# Side-chain swaps in an antibody Fv against dCTP deaminase

The target was dCTP deaminase from Halobacteria: MDLTAFVDDLVYEPTQTESRGLDLTVDSILRVTESGRVDFGGGELDKAETEPVETEKRDPDDDYGWWELSAGVYLIEYNETLSVPEGMTLVLQTRDAVRTRGAFHPTLHLGTGESLDPVPLTVGAGGIKIKENARLSTVLAD

The starting binder was an antibody Fv: VH: QVQLVQSGAEVKKPGASVKVSCKAFGYTFTSFNIHWVRQAPGQGLEWVGWINRYNGNTNYAQKFQGRVTMTRDTSISTAYMELSRLRSDDTAVYYCARANKTTQILRIWGQGTMVTVSS VL: DIQMTQSPSSVSASVGDRVTIACRASESLSMFLNWYQQRPGKAPQLLIYATEALRSGVPSRFSGSGSGTDFTLTINSLQPEDFATYYCQQNRRDPFTFGGGTKLEIK

Folding the sequences together gives this model.
């Protein structure tokens, strides 16, 4: 299946299609700073507070910097936009290379009209370094 | 579908101002930067400036600095470009374009707005 | 500012020909170079991004190559619908300057 038909705003399609699916790239990372709130009925839902994490370039001449993340929960926003066709479900998983390097997010099933981002990323005790536009997640057909 | 729809053609006298609108459809307006590009009749494309998705900060090509103002109204998903102290060589089609979030690749273009400056 | 020089300014070619358009930057772009196609009376359309990546739906007869300061758009087996003006643009840093354009006439 050609997943590129359902994904707009690719950063570099040849690299993003090298895996078993279509890899999505990180646009921004937000640190969760204060708790949200959840309930049974939905009338008392409250979003967690967040703040952007800034990147740092290792070399001033680099085009992209790195997020250096300590342990915690973060929200990920992607460069790409997902347009799931009616009657189809797409699956979003943590990219295989990421899960062994200190972070993971839930597997999500996305149907027509559902928002792709934000996606919660849990960073383990050892932290992780993530470069701007890194491939963080993989989209698969279900 | 994702699209940008611009305001209609304008005819102005030298010394006047023009404000072109660019209304976004089919996506979250505040998630993407908007660029403005112009093209004089029979001439090439010329980058005018852009407005930042996060905070509305702008950056303009030097030749337009001091004469162009780019703004937006996020409540109606609309970007604006105002060009003041018009002269005849400002006669051009003015395009808005939506870029990729980070890489600034101009993927989605408005239909263009012809601005004619004549005495 | 990064100056973009595009050559030739126009070219006349026959259906089936191979056409090459050059774009040169005044400083290194790495891979931050895009190509746009503009048909008469229409807005520009993205053709190639990141030097060599084809936008979805662009025919494989189009290809991009280059790095640093020197870039090329190639059209193999020219078709009648390829009559248009082609522009390169750098997207490394603002101002995001365009080349002067190449008008392709098919005879």
């Amino acid at each position: 299946m050609d997943l590129t038909a359902f994904v707009d705003d690719l950063v570099y399609e040849p690299t993003q299609t090298e895996s078993r699916g279509l890899d999505l790239t990180v646009d921004s990372i937000l640190r969760v700073t204060e708790s949200g709130r959840v309930d049974f009925g939905g009338g008392e839902l409250d979003k967690a507070e967040t703040e952007p994490v800034e990147t740092e370039k290792r070399d001033p001449d680099d085009d992209y910097g790195w997020w250096e993340l300590s342990a915690g929960v973060y929200l990920i926003e992607y460069n790409e936009t997902l347009s799931v066709p009616e009657g189809m479900t797409l699956v979003l998983q943590t990219r295989d290379a990421v899960r062994t390097r200190g972070a993971f997010h839930p597997t999500l099933h996305l149907g027509t009209g559902e928002s792709l981002d934000p996606v919660p990323l849990t960073v383990g005790a050892g932290g992780i370094k993530i470069k701007e536009n890194a491939r963080l997640s993989t989209v698969l057909a279900d | 579908q994702v699209q940008l729809v611009q305001s209609g053609a304008e005819v102005k006298k030298p010394g006047a101002s023009v404000k072109v609108s660019c209304k976004a459809f089919g996506y979250t307006f505040t998630s993407f930067n908007i660029h403005w590009v112009r093209q004089a009749p029979g001439q090439g494309l010329e980058w005018v400036g852009w407005i930042n998705r996060y905070n509305g900060n702008t950056n303009y090509a030097q030749k337009f600095q001091g004469r162009v103002t780019m703004t937006r109204d996020t409540s109606i998903s609309t970007a604006y470009m105002e060009l003041s102290r018009l002269r005849s060589d400002d006669t051009a089609v003015y395009y808005c374009a939506r870029a990729n979030k980070t890489t600034q690749i101009l993927r989605i273009w408005g239909q263009g707005t012809m601005v004619t400056v004549s005495s | 500012d990064i100056q973009m020089t595009q050559s030739p300014s126009s070219v006349s070619a026959s259906v089936g020909d191979r056409v090459t358009i050059a774009c040169r930057a005044s400083e290194s772009l790495s891979m931050f170079l895009n190509w746009y196609q503009q048909r008469p009376g229409k807005a520009p359309q993205l053709l190639i991004y990141a030097t060599e990546a084809l936008r979805s739906g662009v025919p494989s007869r189009f290809s991009g190559s280059g790095s640093g300061t020197d870039f090329t758009l190639t059209i193999n087996s020219l078709q009648p619908e390829d009559f248009a003006t082609y522009y390169c643009q750098q997207n490394r840093r603002d101002p995001f300057t365009f080349g002067g354009g190449t008008k392709l006439e098919i005879k």

The modelled site consisted mostly of target loops, with the acidic Asp9, Asp27 and Asp63 among aromatic and polar residues such as Tyr12, Tyr64 and Asn79. Heavy-chain CDR-H3 lay against target Asp9, Asp27 and Asn79, and CDR-H2 also reached Asp27. Light-chain CDR-L2 covered target Tyr12, while CDR-L1 and CDR-L3 met Asp63.

All structures and effects on binding were computed, and none was tested experimentally. Numbering runs sequentially along each chain, without an antibody scheme. Each variant was compared with the baseline, meaning the best design up to that point.

## The CDR3 loops and CDR-H2

Heavy-chain Thr103→Ser removed a methyl group from a CDR-H3 residue that only grazed target Val11, Tyr64 and Asn133. Against the starting baseline, predicted binding was far worse, and the swap was dropped. The variant could not be placed reliably on the target. Such light contacts hardly explained the loss, though threonine's branched side chain may have helped shape the loop.

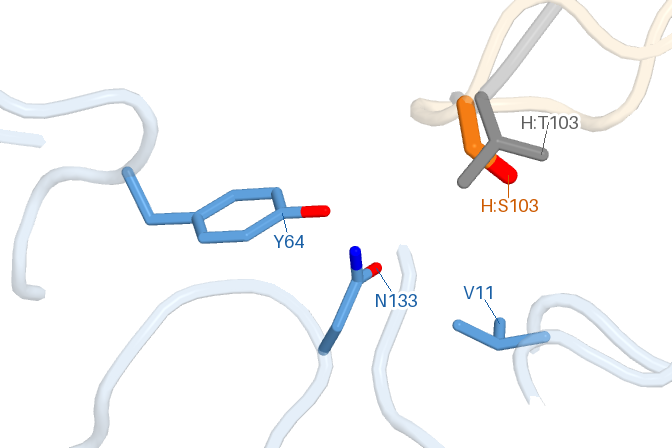
Heavy-chain Thr103→Ser, with the old side chain in gray, the new one in orange, and target Val11, Tyr64 and Asn133 in blue. The close-ups each come from a single predicted structure, whose polar contacts are dashed; a bond that most other predictions lack is treated as absent in the text.

Light-chain Arg93→Lys altered a CDR-L3 residue with no lasting target contact. In terms of predicted binding, it was neither a gain nor a loss, so arginine stayed. Lysine also left the target alone, consistent with a conservative change outside the contact surface.

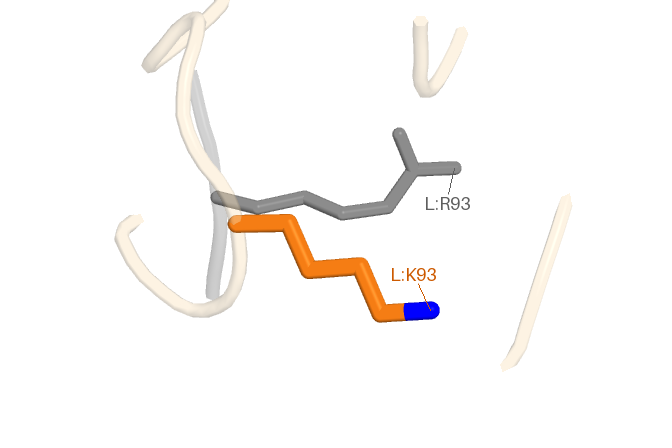
Light-chain Arg93→Lys, with no target residue near enough to show.

Heavy-chain Arg53→Glu reversed the charge of a CDR-H2 residue that formed a salt bridge with target Asp27. Modelled binding stayed roughly put, and the baseline was kept. Glutamate found no stable partner, but heavy-chain Thr102 gained a hydrogen bond to the target's Asp27 backbone and contact with its Tyr64. Those gains may have offset the missing bridge.

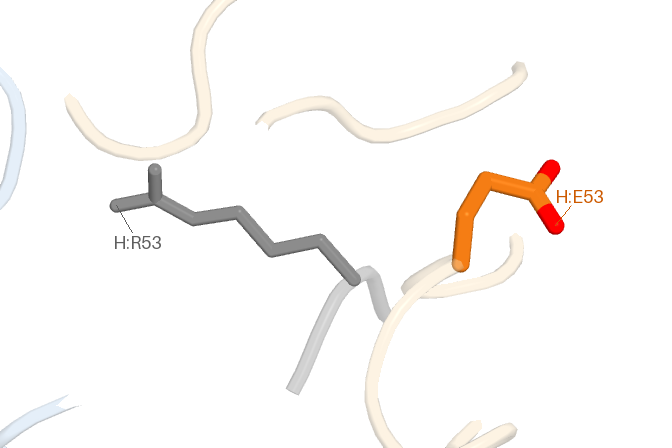
Heavy-chain Arg53→Glu, with the old binder laid onto the new pose.

Light-chain Arg92→Lys kept the positive charge of the CDR-L3 residue that formed a salt bridge with target Asp63. Incorporating it was predicted to reduce affinity sharply, and it was discarded. No dependable binding pose emerged. Charge alone seemed insufficient, perhaps because lysine's amine lacks the reach and broad hydrogen-bonding edge of arginine's guanidinium group.

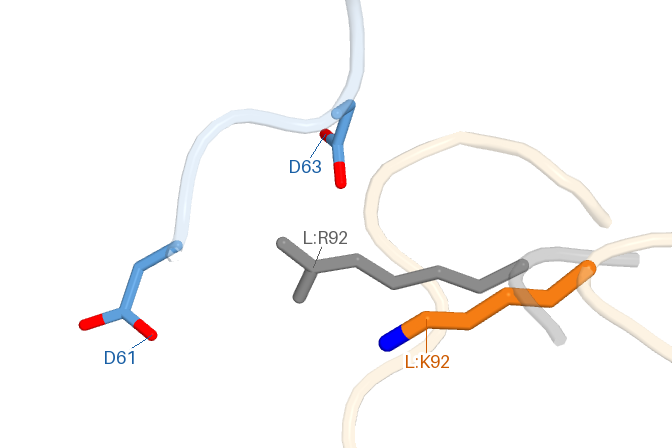
Light-chain Arg92→Lys beside target Asp61 and Asp63.

## The rim at CDR-H1 and CDR-L2

Heavy-chain Asn33→Ser shortened a CDR-H1 side chain that had no consistent contact with the target. The mutant was expected to bind more tightly and became the baseline. Serine made no regular contact either, so direct interactions did not explain the gain. A smaller residue may have given the neighboring loops room to settle.

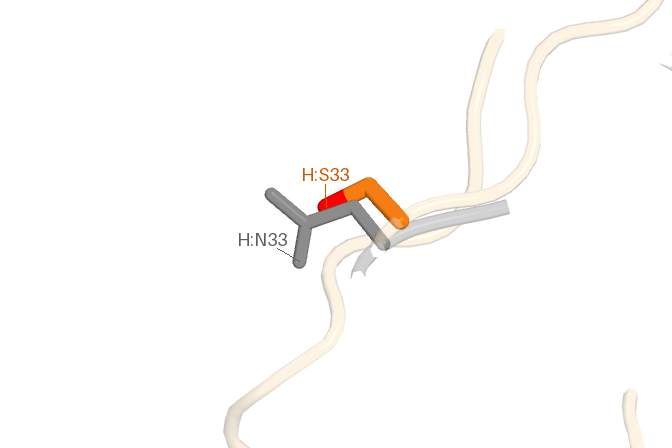
Heavy-chain Asn33→Ser, with no target residue within drawing distance.

Light-chain Arg55→Gln removed a positive charge from a CDR-L2 position that did not engage the target. With it in place, the binder was predicted to outbind the baseline, and the swap was carried forward alongside heavy-chain Ser33. Glutamine gained no target partner, and heavy-chain Arg107 even lost a salt bridge that it had made with target Asp9 in the preceding baseline. The contacts left this improvement unexplained.

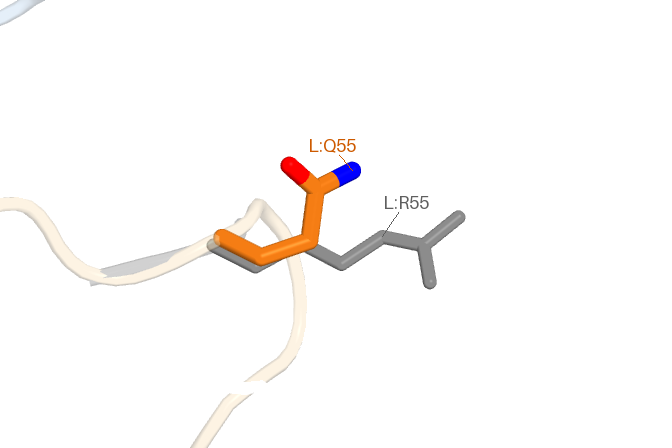
Close-up of light-chain Arg55→Gln.

## Around the target's aspartates

Heavy-chain Arg53→Leu put a hydrophobic side chain in place of the partner of target Asp27. Relative to the baseline, computed binding was worse, and arginine was retained. Leucine made no lasting contact, and the pose shifted. Heavy-chain Tyr54 now touched target Pro52, and heavy-chain Asn100 traded its hydrogen bond to the target's Leu10 backbone for contacts with Asp27 and Asn79. Heavy-chain Arg98 lost its bridge to target Asp9, and heavy-chain Lys101 left target Asp27. The rearrangement apparently cost more than it returned.

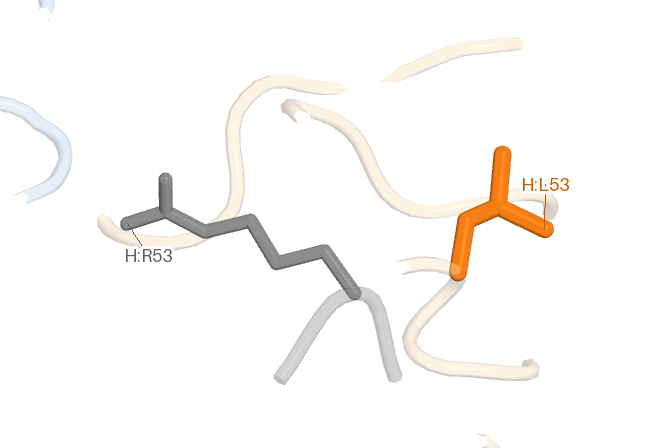
Heavy-chain Arg53→Leu, with the earlier binder superimposed on the new pose.

Light-chain Arg92→Gln replaced the charged partner of target Asp63 with a neutral amide. For predicted binding, this was a large step backward, and the baseline stood. The complex had no reliable pose. Glutamine can donate hydrogen bonds, but it was probably too short, and too lacking in charge, to hold the aspartate.

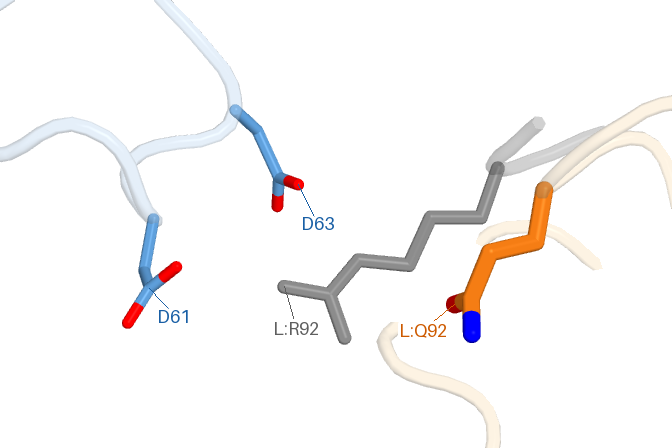
Light-chain Arg92→Gln near target Asp61 and Asp63.

Light-chain Thr51→Val exchanged a hydroxyl for a methyl at a CDR-L2 position without a regular target partner. Predicted binding held about level, and the swap was not kept. Valine likewise made no stable contact, suggesting that the hydroxyl mattered little when shape was preserved.

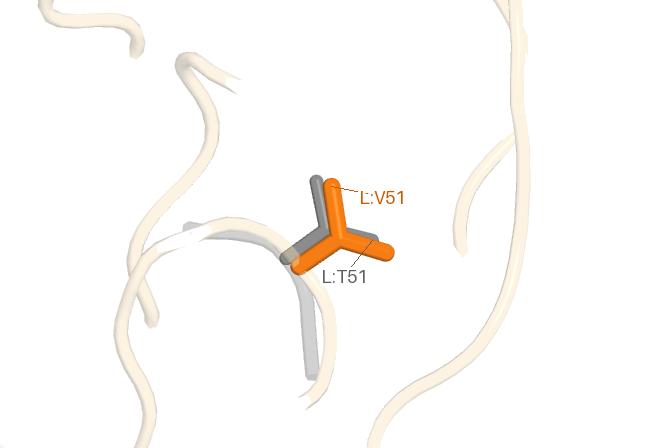
Light-chain Thr51→Val, with no target residue close enough to appear.

Heavy-chain Arg98→His changed the CDR-H3 residue that formed a salt bridge with target Asp9. Introducing histidine was expected to lower affinity, so arginine stayed. Histidine had no consistent target contact, and the binder adopted a different pose. Being shorter and mostly neutral, it probably could not replace an ion pair that helped orient the Fv.

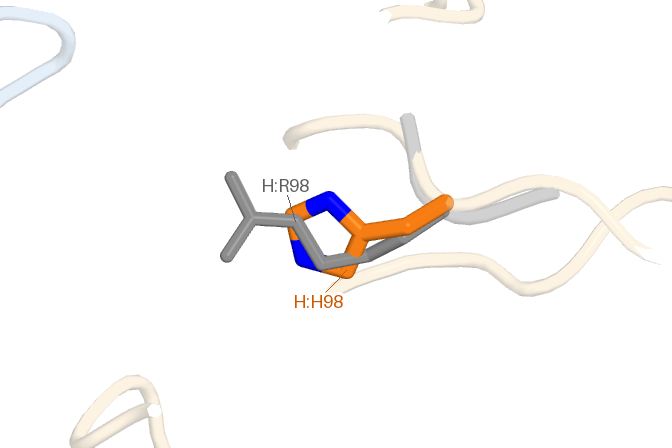
Heavy-chain Arg98→His, with the old binder overlaid on the new pose.

Heavy-chain Arg53→Tyr placed an aromatic ring where arginine had paired with target Asp27. This mutant was predicted to bind far less tightly than the baseline and was set aside. Tyrosine formed no lasting contact. Since glutamate had given up the same bridge without a clear penalty, the ring's bulk or the absence of compensating contacts may have mattered.

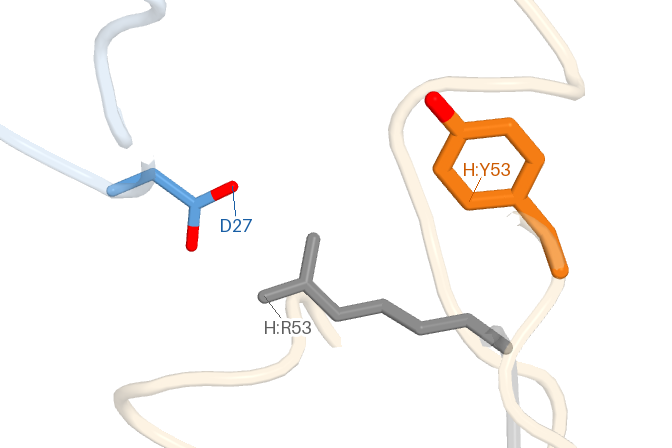
Heavy-chain Arg53→Tyr beside target Asp27.

Heavy-chain Lys101→Thr shortened a CDR-H3 residue that rested against target Asp27 and Asn79 and hydrogen-bonded to the backbone of target Tyr78. With threonine in place, the modelled binder fell far short of the baseline, and lysine was kept. No trustworthy pose was found. Threonine probably could not span the distance to that backbone, and it removed a positive charge from acidic surroundings.

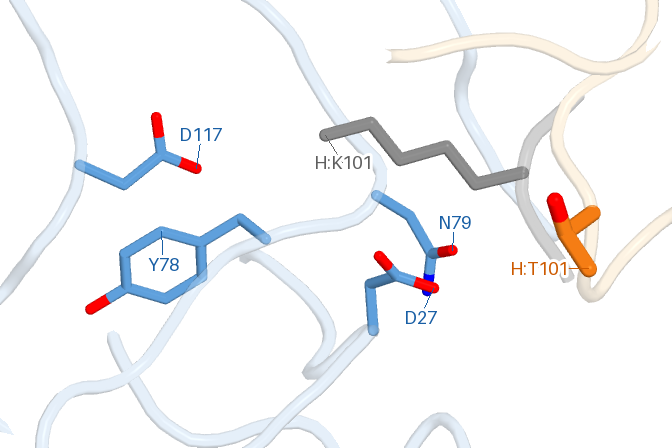
Heavy-chain Lys101→Thr laid onto the earlier design's pose, with target Asp27, Tyr78, Asn79 and Asp117.

Heavy-chain Arg53→Ile exchanged the salt-bridge partner of target Asp27 for a branched hydrocarbon. Compared with the baseline, predicted binding was far worse, and the variant was dropped. Isoleucine did not engage the target, and the binder shifted. Heavy-chain Ser31, Tyr54 and Asn100 picked up contacts with target Glu77, Pro52 and the Asn79 backbone, respectively. However, heavy-chain Asn100 and Lys101 lost their hydrogen bonds to the target backbone at Leu10 and Tyr78, and the lysine also left Asp27. As with leucine, a hydrophobic residue here seemed to unsettle CDR-H3.

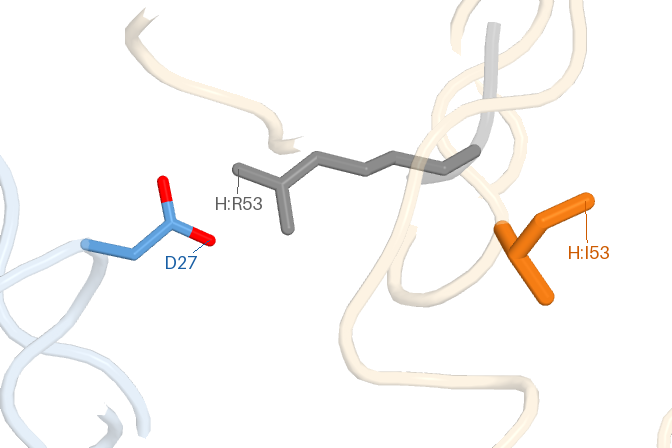
Heavy-chain Arg53→Ile next to target Asp27.

## The light chain at target Asp63 and Tyr12

Light-chain Arg92→His substituted an imidazole ring for the group bridging to target Asp63. In binding terms, the prediction was a large setback, and the baseline remained. Histidine only brushed Asp63, while heavy-chain Thr103 lost the contact it made with target Val11 in this baseline. A short, largely uncharged residue here may have loosened the interface across both chains.

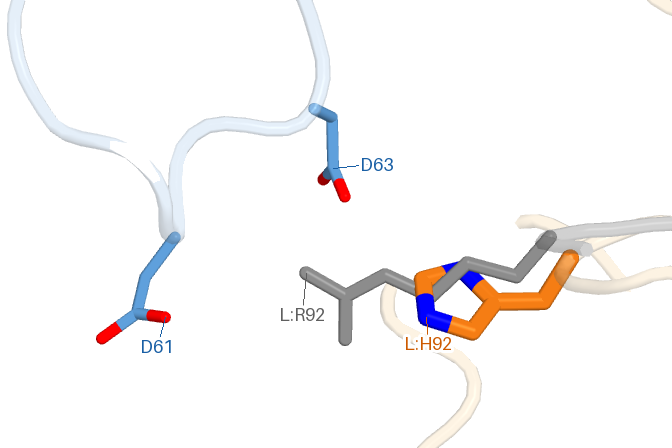
Light-chain Arg92→His with target Asp61 and Asp63.

Light-chain Glu52→Leu removed a carboxylate from CDR-L2. Glutamate had hydrogen-bonded to target Tyr12 in the starting design, but in this baseline it only skimmed that residue. Computed binding was essentially unchanged, and the swap was not adopted. Leucine's contact with Tyr12 was just as marginal, suggesting that neither side chain contributed much.

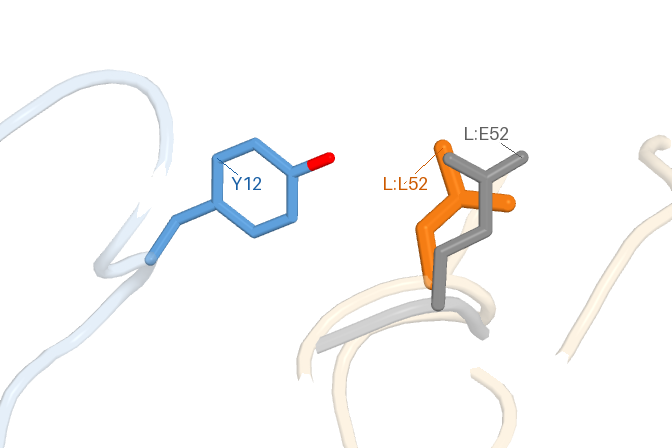
Light-chain Glu52→Leu beside target Tyr12.

Light-chain Arg92→Lys again replaced the partner of target Asp63, now in a baseline carrying heavy-chain Ser33 and light-chain Gln55. Incorporating it was predicted to cut affinity severely, so arginine stayed. Lysine scarcely reached Asp63. Heavy-chain Asn100 also lost its hydrogen bond to the target's Leu10 backbone, and heavy-chain Thr103 came away from target Val11. Together with glutamine and histidine, this suggested a need for arginine's geometry as well as its charge.

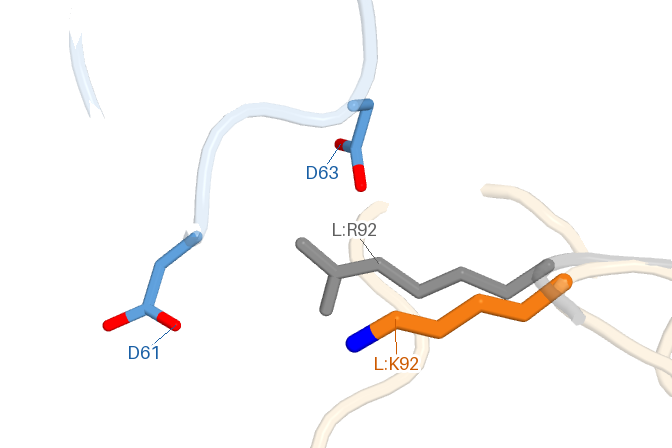
Light-chain Arg92→Lys, shown with target Asp61 and Asp63.

Light-chain Glu52→Asp kept the charge but removed one methylene from the side chain that skimmed target Tyr12. The mutant was expected to bind more tightly than the baseline and replaced it. Aspartate both hydrogen-bonded to Tyr12 and lay against it. The shorter, less flexible side chain probably held its carboxylate in a better position than glutamate did, making a bond that leucine could not offer.

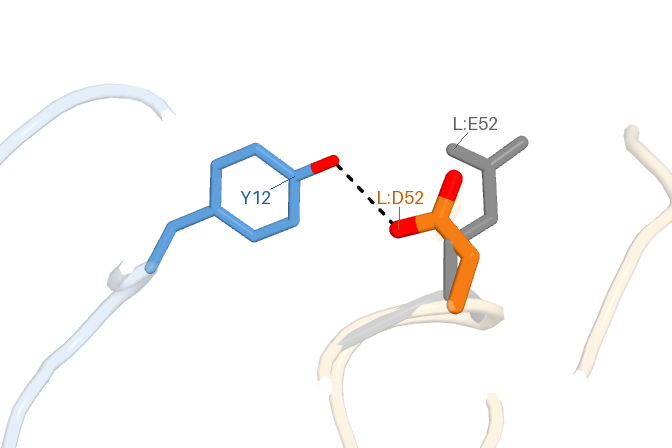
Light-chain Glu52→Asp beside target Tyr12.

## The whole interface

The best design combined heavy-chain Asn33→Ser with light-chain Arg55→Gln and Glu52→Asp, and was predicted to bind far better than the start.

Its sequence was: VH: QVQLVQSGAEVKKPGASVKVSCKAFGYTFTSFSIHWVRQAPGQGLEWVGWINRYNGNTNYAQKFQGRVTMTRDTSISTAYMELSRLRSDDTAVYYCARANKTTQILRIWGQGTMVTVSS VL: DIQMTQSPSSVSASVGDRVTIACRASESLSMFLNWYQQRPGKAPQLLIYATDALQSGVPSRFSGSGSGTDFTLTINSLQPEDFATYYCQQNRRDPFTFGGGTKLEIK

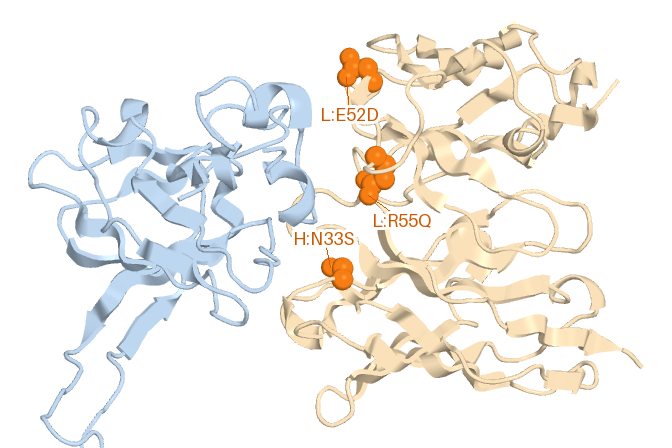
The final complex, with the target in pale blue, the binder in pale orange, and side chains that differ from the start as orange spheres.

The predictions favored long, positively charged side chains facing this acidic site: light-chain Arg92 at target Asp63, heavy-chain Arg98 at target Asp9, and heavy-chain Lys101 by target Asp27 and the Tyr78 backbone. Heavy-chain Thr103, against target Val11, was strongly preferred to serine. Heavy-chain Asn100, Thr102 and Arg107 supplied further hydrogen bonds, and light-chain Phe32 lay against target Asp63 and Tyr64, but these positions were never varied.

At target Tyr12, the models preferred a short hydrogen-bond acceptor, light-chain Asp52. Away from direct contact, they favored a small heavy-chain Ser33 and a neutral light-chain Gln55, for reasons that remained unclear.

The predictions argued against shortening the basic residues at heavy-chain 98 and 101, and against replacing light-chain Arg92, even with lysine. At heavy-chain 53, they favored keeping arginine, tolerated glutamate in the starting background, and disfavored hydrophobic or aromatic side chains.